# Side-chain replacements in a nanobody against DndE

The starting design is a 113-residue nanobody (VHH) directed at the DNA sulfur modification protein DndE. All structures and binding changes here come from computational modelling, not from measurement.

Target sequence: MGFRLKTSIQTKEIFEELGSRMNLKPFALCKLAISISLSNSEPIENYESIDNNGLELNRQTITNQYDTLFKTLLEQHAGRHLSDDEYFPNQVKLHIDRGALMLKNRYNYSSNLEHFITQIVQENNNL

Starting nanobody: EVQLVESGGGVVQPGGSLRLSCVASRIDIRYFAMAWYRQTPGNQRDWLATIKPSGRTKYADSVKGRFTVSRDNAKNTVYLQMNSLRPEDTALYYCRDSVLGYWGQGTLVTVSS

Predicted starting complex, target first:
């Protein structure tokens, strides 16, 4: 059973930038990243995270009271049961890293923070 | 905004070869799994090949051994080398980024006598 994960260095850099600009903690950004990644139907197993040199985060801090919900959502996205190790850290890390890239792209093309929030809500509504 | 632009399609005889290109803008393909799909009228887009950031590749059985996906990170470009083309390879070919979900416009490949 895994209780820690390490993000890519790219995710660390994205979260430092977005966290500063949006006044959000890394754990809030993790939840946003997982949520936006789940809106993308591409199998997460096709995403290859480049490294484990980023942020080290605890499972309890990322998922806490929502751990069962996150596992259910990741299983629904995968279309199959995930063992605990497959769920955390493996797939959660992939969704965080993929989601971080998705958040960065939306932020870069938004004219302001309100537009950025609206785009994220619209993508999640298409689940 | 991210753009993917395919090129290199055309008309070729059975047994011939074509090389498709996909130029990406406003993403760095070094960090993205990139894929090729194709579509015939009235059908879903069929996955053909994926190249991962590591350089590792995967292929659909229908094209394995005939098609090769590659990339040039300096040109931010993904390629699909298609050899031993058959009439059933006639389709609109799309490039896709697997992270952000963007599609190109497609490039038409016609294989006919």

Numbering is sequential along each chain rather than by an antibody scheme. The nanobody sits across a loop region and an adjacent helix of the target. In CDR1, R26 and F32 rest on target Y109 and L101. In CDR2, K52 and S54 meet target E48, and P53 lies against target I50. In CDR3, R96 forms a salt bridge with target E42, while V99 and L100 reach the helix around target L101 and M102.

Each variant is compared with the parent sequence, the best design up to that point, and its replacements are dropped unless it does better.

## Variant 1: Y31->A, P53->L, L100->Y

Binder Y31 grazes target Q10 and L101, P53 rests on target I50, and L100 on target M102. With these replacements installed, the nanobody is predicted to be an inferior binder. The model cannot place it reliably, so there are no contacts to show which change is responsible.

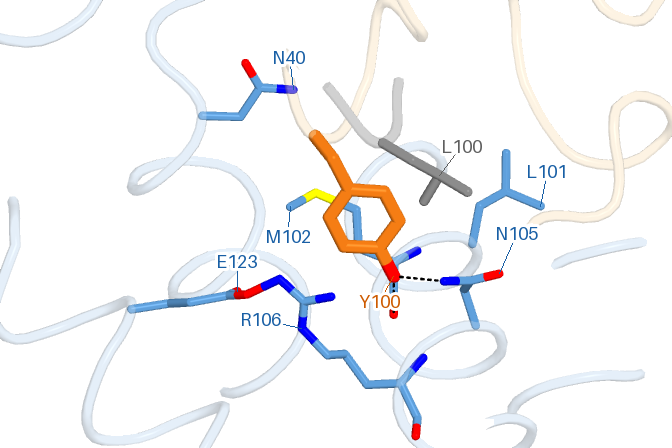
L100->Y near target M102, N105 and R106, with the old side chain gray, the new one orange and target residues blue. Dashes in these pictures mark polar contacts in a single prediction; some don't hold up in repeat predictions, and the text doesn't count them.

## Variant 2: R26->Q, K52->F

Binder R26 lies against target Y109, and K52 against target E48 without a salt bridge. Introduce both replacements and the computed result is an improvement in binding. Q26 has no lasting contact, while F52 covers target N46 as well as E48. A flat ring may suit this loop better than a flexible lysine, although the two changes cannot be separated. Both enter the parent sequence.

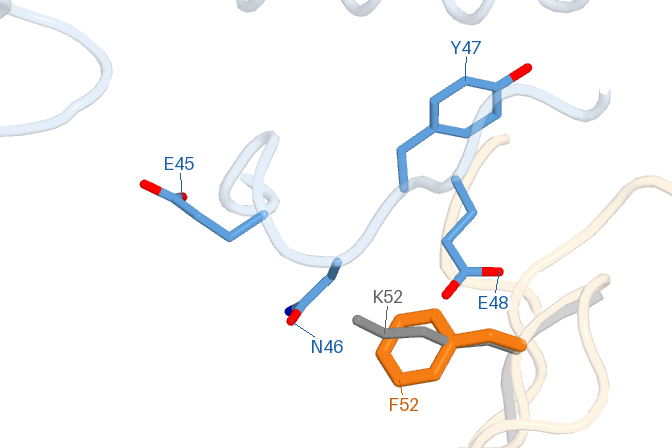
K52->F beside target E45, N46, Y47 and E48.

## Variant 3: F52->K, S54->K, S98->K

Binder F52 covers target N46 and E48, S54 hydrogen-bonds to E48, and S98 touches target E42. If these lysines are engineered in, the target is expected to find the nanobody a looser partner. No dependable pose emerges. Adding positive charge near the target's glutamates is apparently not enough to offset the side chains given up.

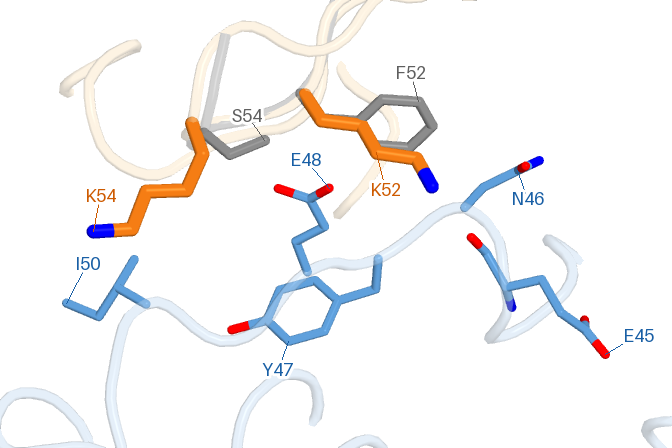
F52->K and S54->K, laid onto the parent's pose, near target N46, E48 and I50.

## Variant 4: R56->V, Y102->M

Binder R56 forms a salt bridge with target E48, and Y102 hydrogen-bonds to target N105. Scored against the target, this variant shows a predicted loss in affinity. Neither new residue keeps a stable contact. Nonpolar side chains cannot reproduce these interactions, and either loss could contribute.

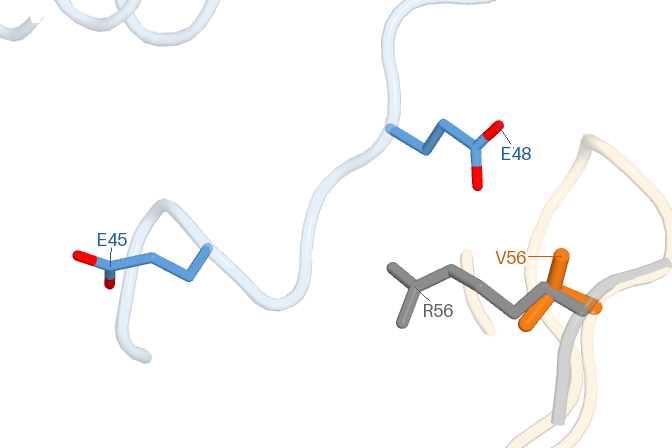
R56->V near target E45 and E48.

## Variant 5: Y31->Q, L100->F

Binder Y31 leans on target Q10 and I50, and L100 on target M102 and N105. With this pair installed, the modelled binder proves far inferior. Its position on the target becomes uncertain. As in variant 1, a ring is removed at 31 and added at 100, so their effects remain entangled.

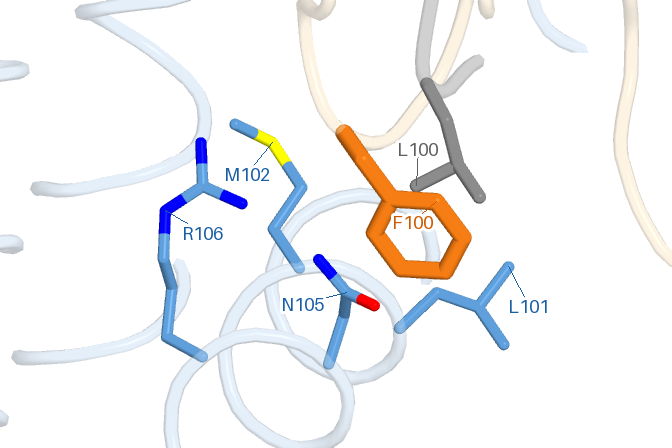
L100->F beside target L101, M102, N105 and R106.

## Variant 6: L100->I

Binder L100 sits on the target helix at M102 and N105. Introduce its isomer and what you get is a predicted decline in binding. I100 only brushes target N40, and neighboring binder V99 loses target L101. The two side chains are similar in size and hydrophobicity, so shape is the likely cause: isoleucine branches closer to the backbone.

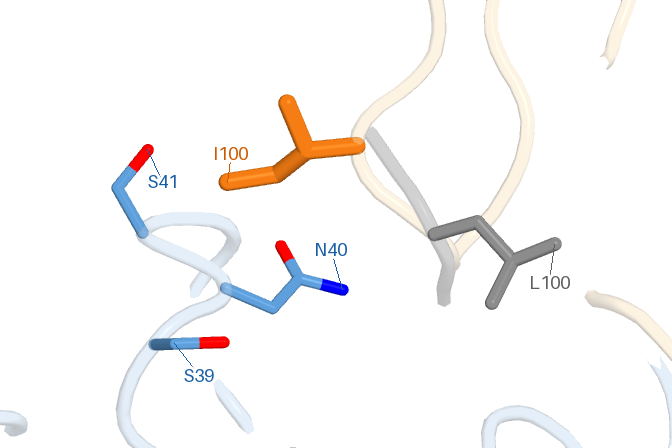
L100->I, with the parent laid onto the new pose, near target S39, N40 and S41.

## Variant 7: S98->L

Binder S98, in CDR3, rests against target E42. If leucine is engineered in here, the target is predicted to find the nanobody a tighter partner. L98 only skims target N40 and E42, so the contacts do not explain the gain. It joins the parent sequence.

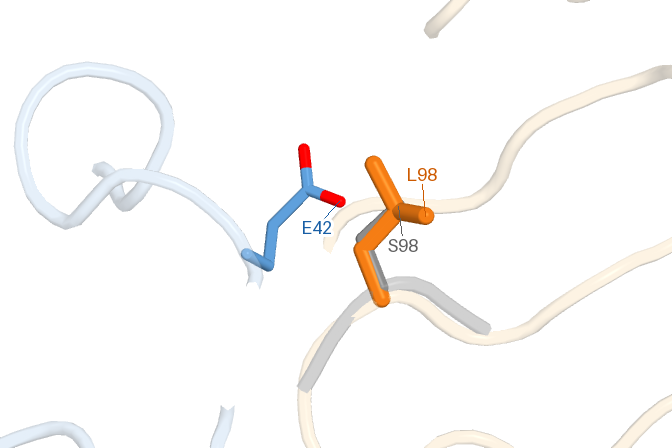
S98->L beside target E42.

## Variant 8: S54->E

Binder S54 hydrogen-bonds to target E48 through both backbone and side chain. The variant, scored against the target, gives a computed loss in affinity. E54 lies against target I50 instead. Binder Y31 moves from I50 to target L101, and Q26 gains a backbone hydrogen bond to target N105. Giving up the bonds to E48 while bringing a like charge near it probably outweighs these gains in this parent.

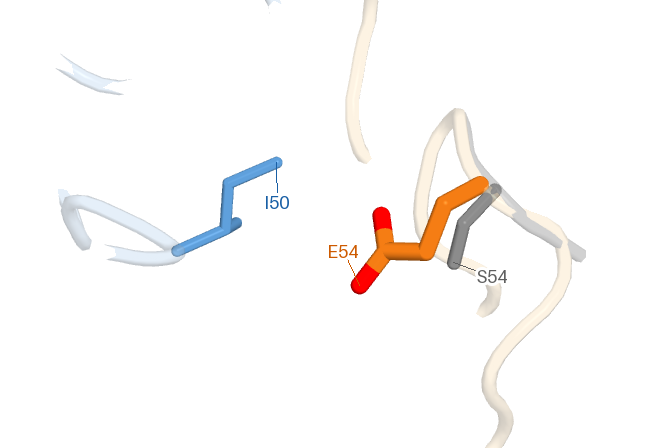
S54->E, with the parent laid onto the new pose, beside target I50.

## Variant 9: Y31->D, L98->Y

Binder Y31 contacts target Q10 and I50, while L98 skims target N40 and E42. With both replacements installed, the binder is expected to be inferior. D31 hydrogen-bonds to target Q10, touches L101 and forms a salt bridge with K104, and Y98 rests on E42. In CDR2, however, F52 loses target N46 and S54 loses its backbone bond to E48. New polar contacts at one edge may not repay a weaker hold on the loop.

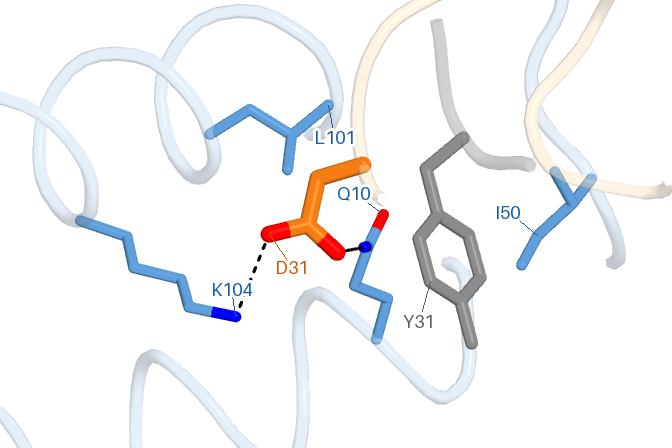
Y31->D among target Q10, I50, L101 and K104.

## Variant 10: F52->M, V99->S

Binder F52 covers target N46 and E48. V99 nestles against target Y47 and L101, with a backbone hydrogen bond to N40. Introduce these two replacements and the model gives a decline in binding. M52 retains only E48, and S99 only Y47. Both cover less of the target, and serine is probably a poor match for the nonpolar L101.

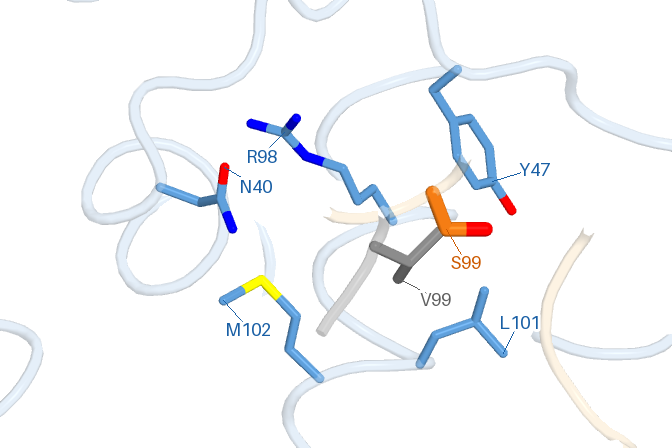
V99->S among target N40, Y47, R98, L101 and M102.

## Variant 11: P53->F, R56->Y, K58->T

In CDR2, P53 touches target E48 and I50, R56 pairs with E48, and K58 grazes target N46. If all three are replaced, the target is predicted to find a much looser partner. No credible pose is found. Removing two positive charges near an acidic loop could contribute, as could exchanging a rigid proline for a bulky ring.

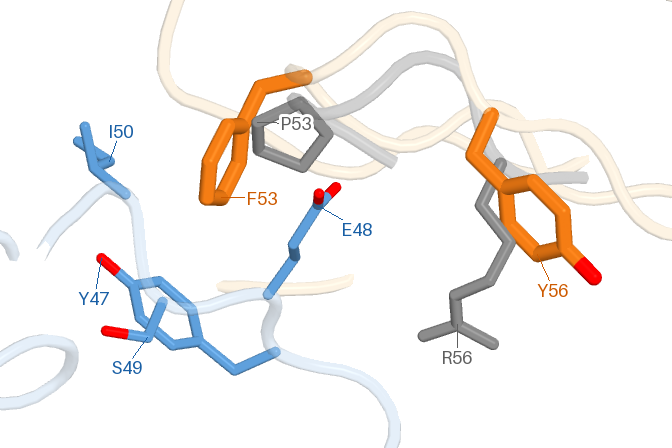
P53->F and R56->Y near target Y47, E48, S49 and I50.

## Variant 12: Y31->K, V99->R, L100->I

Binder Y31 meets target Q10 and I50, V99 meets N40, Y47 and L101, and L100 meets M102 and N105. Scored against the target, the variant shows a large predicted loss in affinity. The model settles on no trustworthy pose. I100 is already unfavorable alone, and arginine at 99 may add to the cost by bringing bulk and charge to a nonpolar patch near target R98.

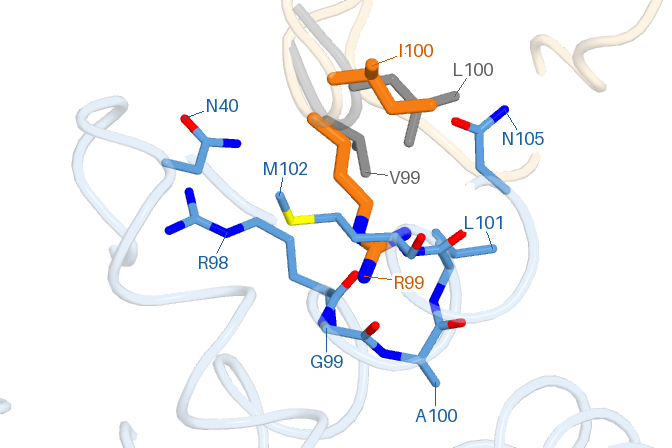
V99->R and L100->I, laid onto the parent's pose, near target N40, R98, L101, M102 and N105.

## Variant 13: A33->P, S54->E, G101->Y

Binder A33 grazes target N46, S54 hydrogen-bonds to target E48, and G101 makes no consistent contact. With these replacements installed, the binder is predicted to be far superior.

The pose shifts. Binder Y101 lies against target N40, E42 and R98 and hydrogen-bonds to R98. E54 rests on target I50, and P33 has no lasting contact. Binder Q26 gains target Y109 and a backbone bond to N105. Y31 trades its packing on target Q10 and I50 for a backbone bond to Q10, and F52 lets go of N46.

The tyrosine is the likeliest contributor, since it adds contacts where glycine has none and E54 alone is unfavorable in variant 8, but this variant does not isolate it. All three enter the parent sequence.

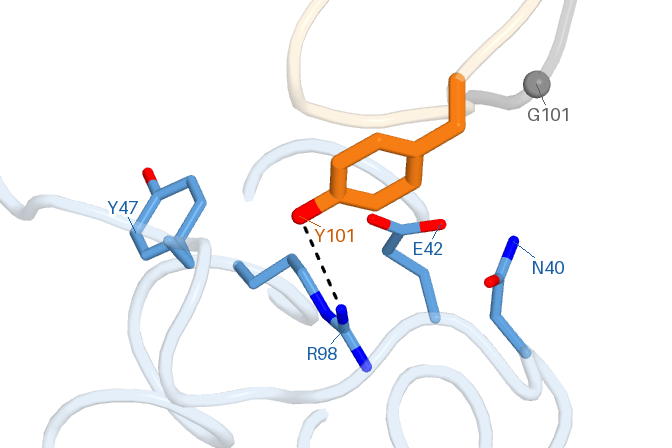
G101->Y among target N40, E42, Y47 and R98.

## Variant 14: P53->G, E54->S, Y101->G

Binder P53 and E54 both rest on target I50, and Y101 engages target N40, E42 and R98. Introduce these smaller residues and what you get is a steep computed decline in binding. G101 loses the tyrosine's contacts, G53 hardly reaches I50, and S54 touches I50 without regaining its bonds to E48. Binder K58 also loses a salt bridge to target E48. Both CDR2 and CDR3 lose contacts, so the cost may be shared.

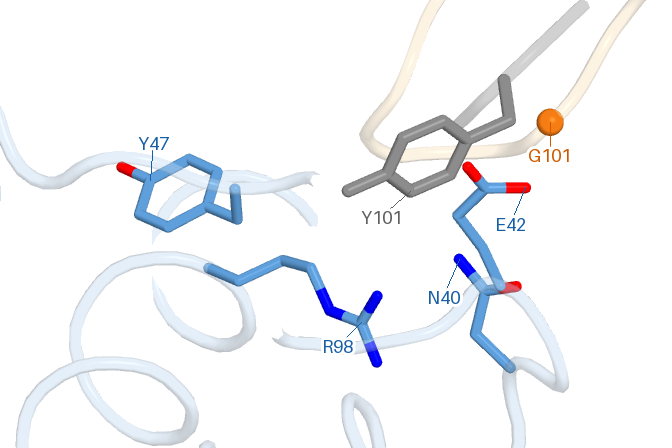
Y101->G among target N40, E42, Y47 and R98.

## Variant 15: L100->N

Binder L100 lies against target M102 and N105. If asparagine is engineered in, the target is expected to find a far looser partner. N100 hydrogen-bonds to target R106, and binder V99 picks up target M102, but the leucine's own packing is gone. Together with variant 6, this suggests that the site needs both leucine's nonpolar surface and its shape.

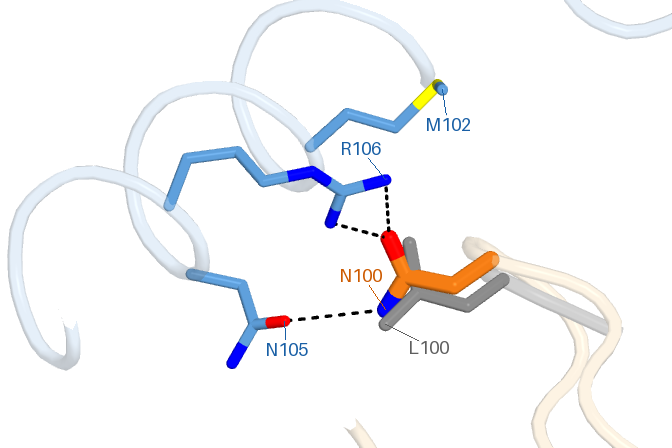
L100->N near target M102, N105 and R106.

## Variant 16: Y101->F

Binder Y101 lies against target N40, E42 and R98 and hydrogen-bonds to R98. Scored against the target, the variant shows a large modelled loss in affinity. F101 keeps N40 and E42 but loses R98 entirely, and a backbone bond from binder V99 to N40 does not compensate. Only the hydroxyl is removed, which points to its bond with R98 as a major contribution.

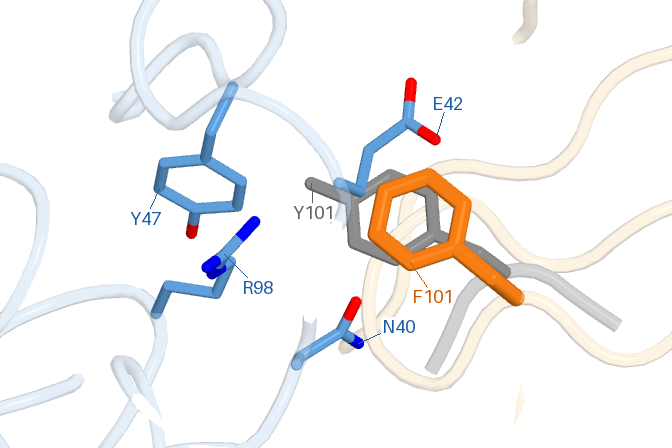
Y101->F among target N40, E42, Y47 and R98.

## Variant 17: P53->T, Y101->Q

Binder P53 rests on target I50, and Y101 spans target N40, E42 and R98. With both replacements installed, the predicted binder is far inferior. The pose moves: T53 hydrogen-bonds to the backbone of target E48, and Q101 engages only N40. Binder Y31 packs more widely but loses its bond to target Q10, while Q26 and F32 lose target N105. A polar group without the ring seems insufficient at 101, though T53 may share the blame.

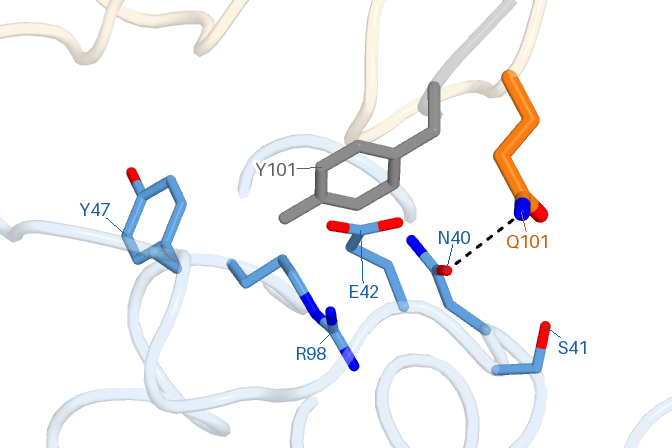
Y101->Q among target N40, S41, E42, Y47 and R98.

## Variant 18: P53->V

Binder P53 sits against target I50. Introduce valine and the prediction is a decline in binding. V53 leaves I50 and only brushes target Q10. Valine is similarly small and nonpolar, so proline's ring shape or its restraint on the CDR2 backbone probably matters.

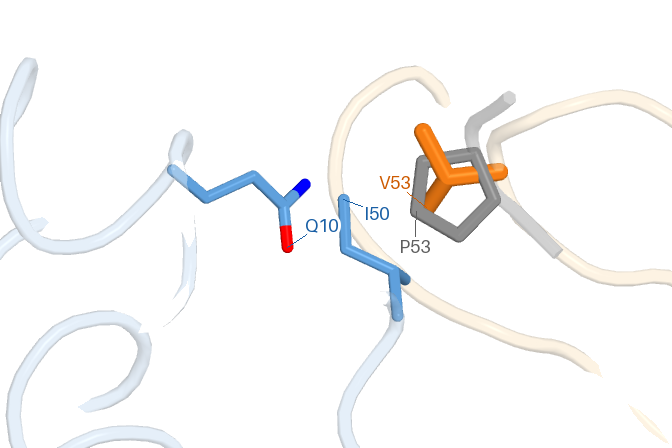
P53->V near target Q10 and I50.

## The final design

The best design overall is variant 13, carrying R26->Q, A33->P, K52->F, S54->E, S98->L and G101->Y. It is predicted to bind far better than the start, and its interface is modelled with confidence.

Final nanobody: EVQLVESGGGVVQPGGSLRLSCVASQIDIRYFPMAWYRQTPGNQRDWLATIFPEGRTKYADSVKGRFTVSRDNAKNTVYLQMNSLRPEDTALYYCRDLVLYYWGQGTLVTVSS

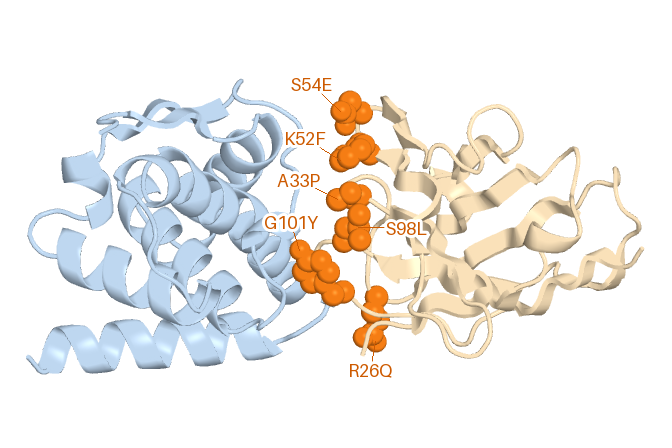
The whole final complex, with the target pale blue, the binder pale orange and the side chains that differ from the start as orange spheres.

## What DndE wants from a binder

The predictions favor an interface built around CDR3. Binder position 101 calls for tyrosine, with its ring against target N40 and E42 and its hydroxyl bonding to target R98. Position 100 calls for leucine on target M102 and N105. Binder V99 and F32 supply nonpolar cover for target L101, and leucine is preferred to serine at 98 for reasons the contacts leave open.

On the target's loops, the favored design places positive side chains opposite the glutamates: binder R96 with E42, and R56 and K58 with E48. Binder F52 lies against E48 and proline at 53 against I50. E54 also touches I50, but has no demonstrated benefit of its own. Binder Q26 and Y31 hold the edges through backbone bonds to target N105 and Q10.

The models argue against removing the hydroxyl at 101, against a polar or beta-branched residue at 100, and against replacing P53. They also disfavor adding lysines wholesale, or giving up established packing for a new hydrogen bond or salt bridge.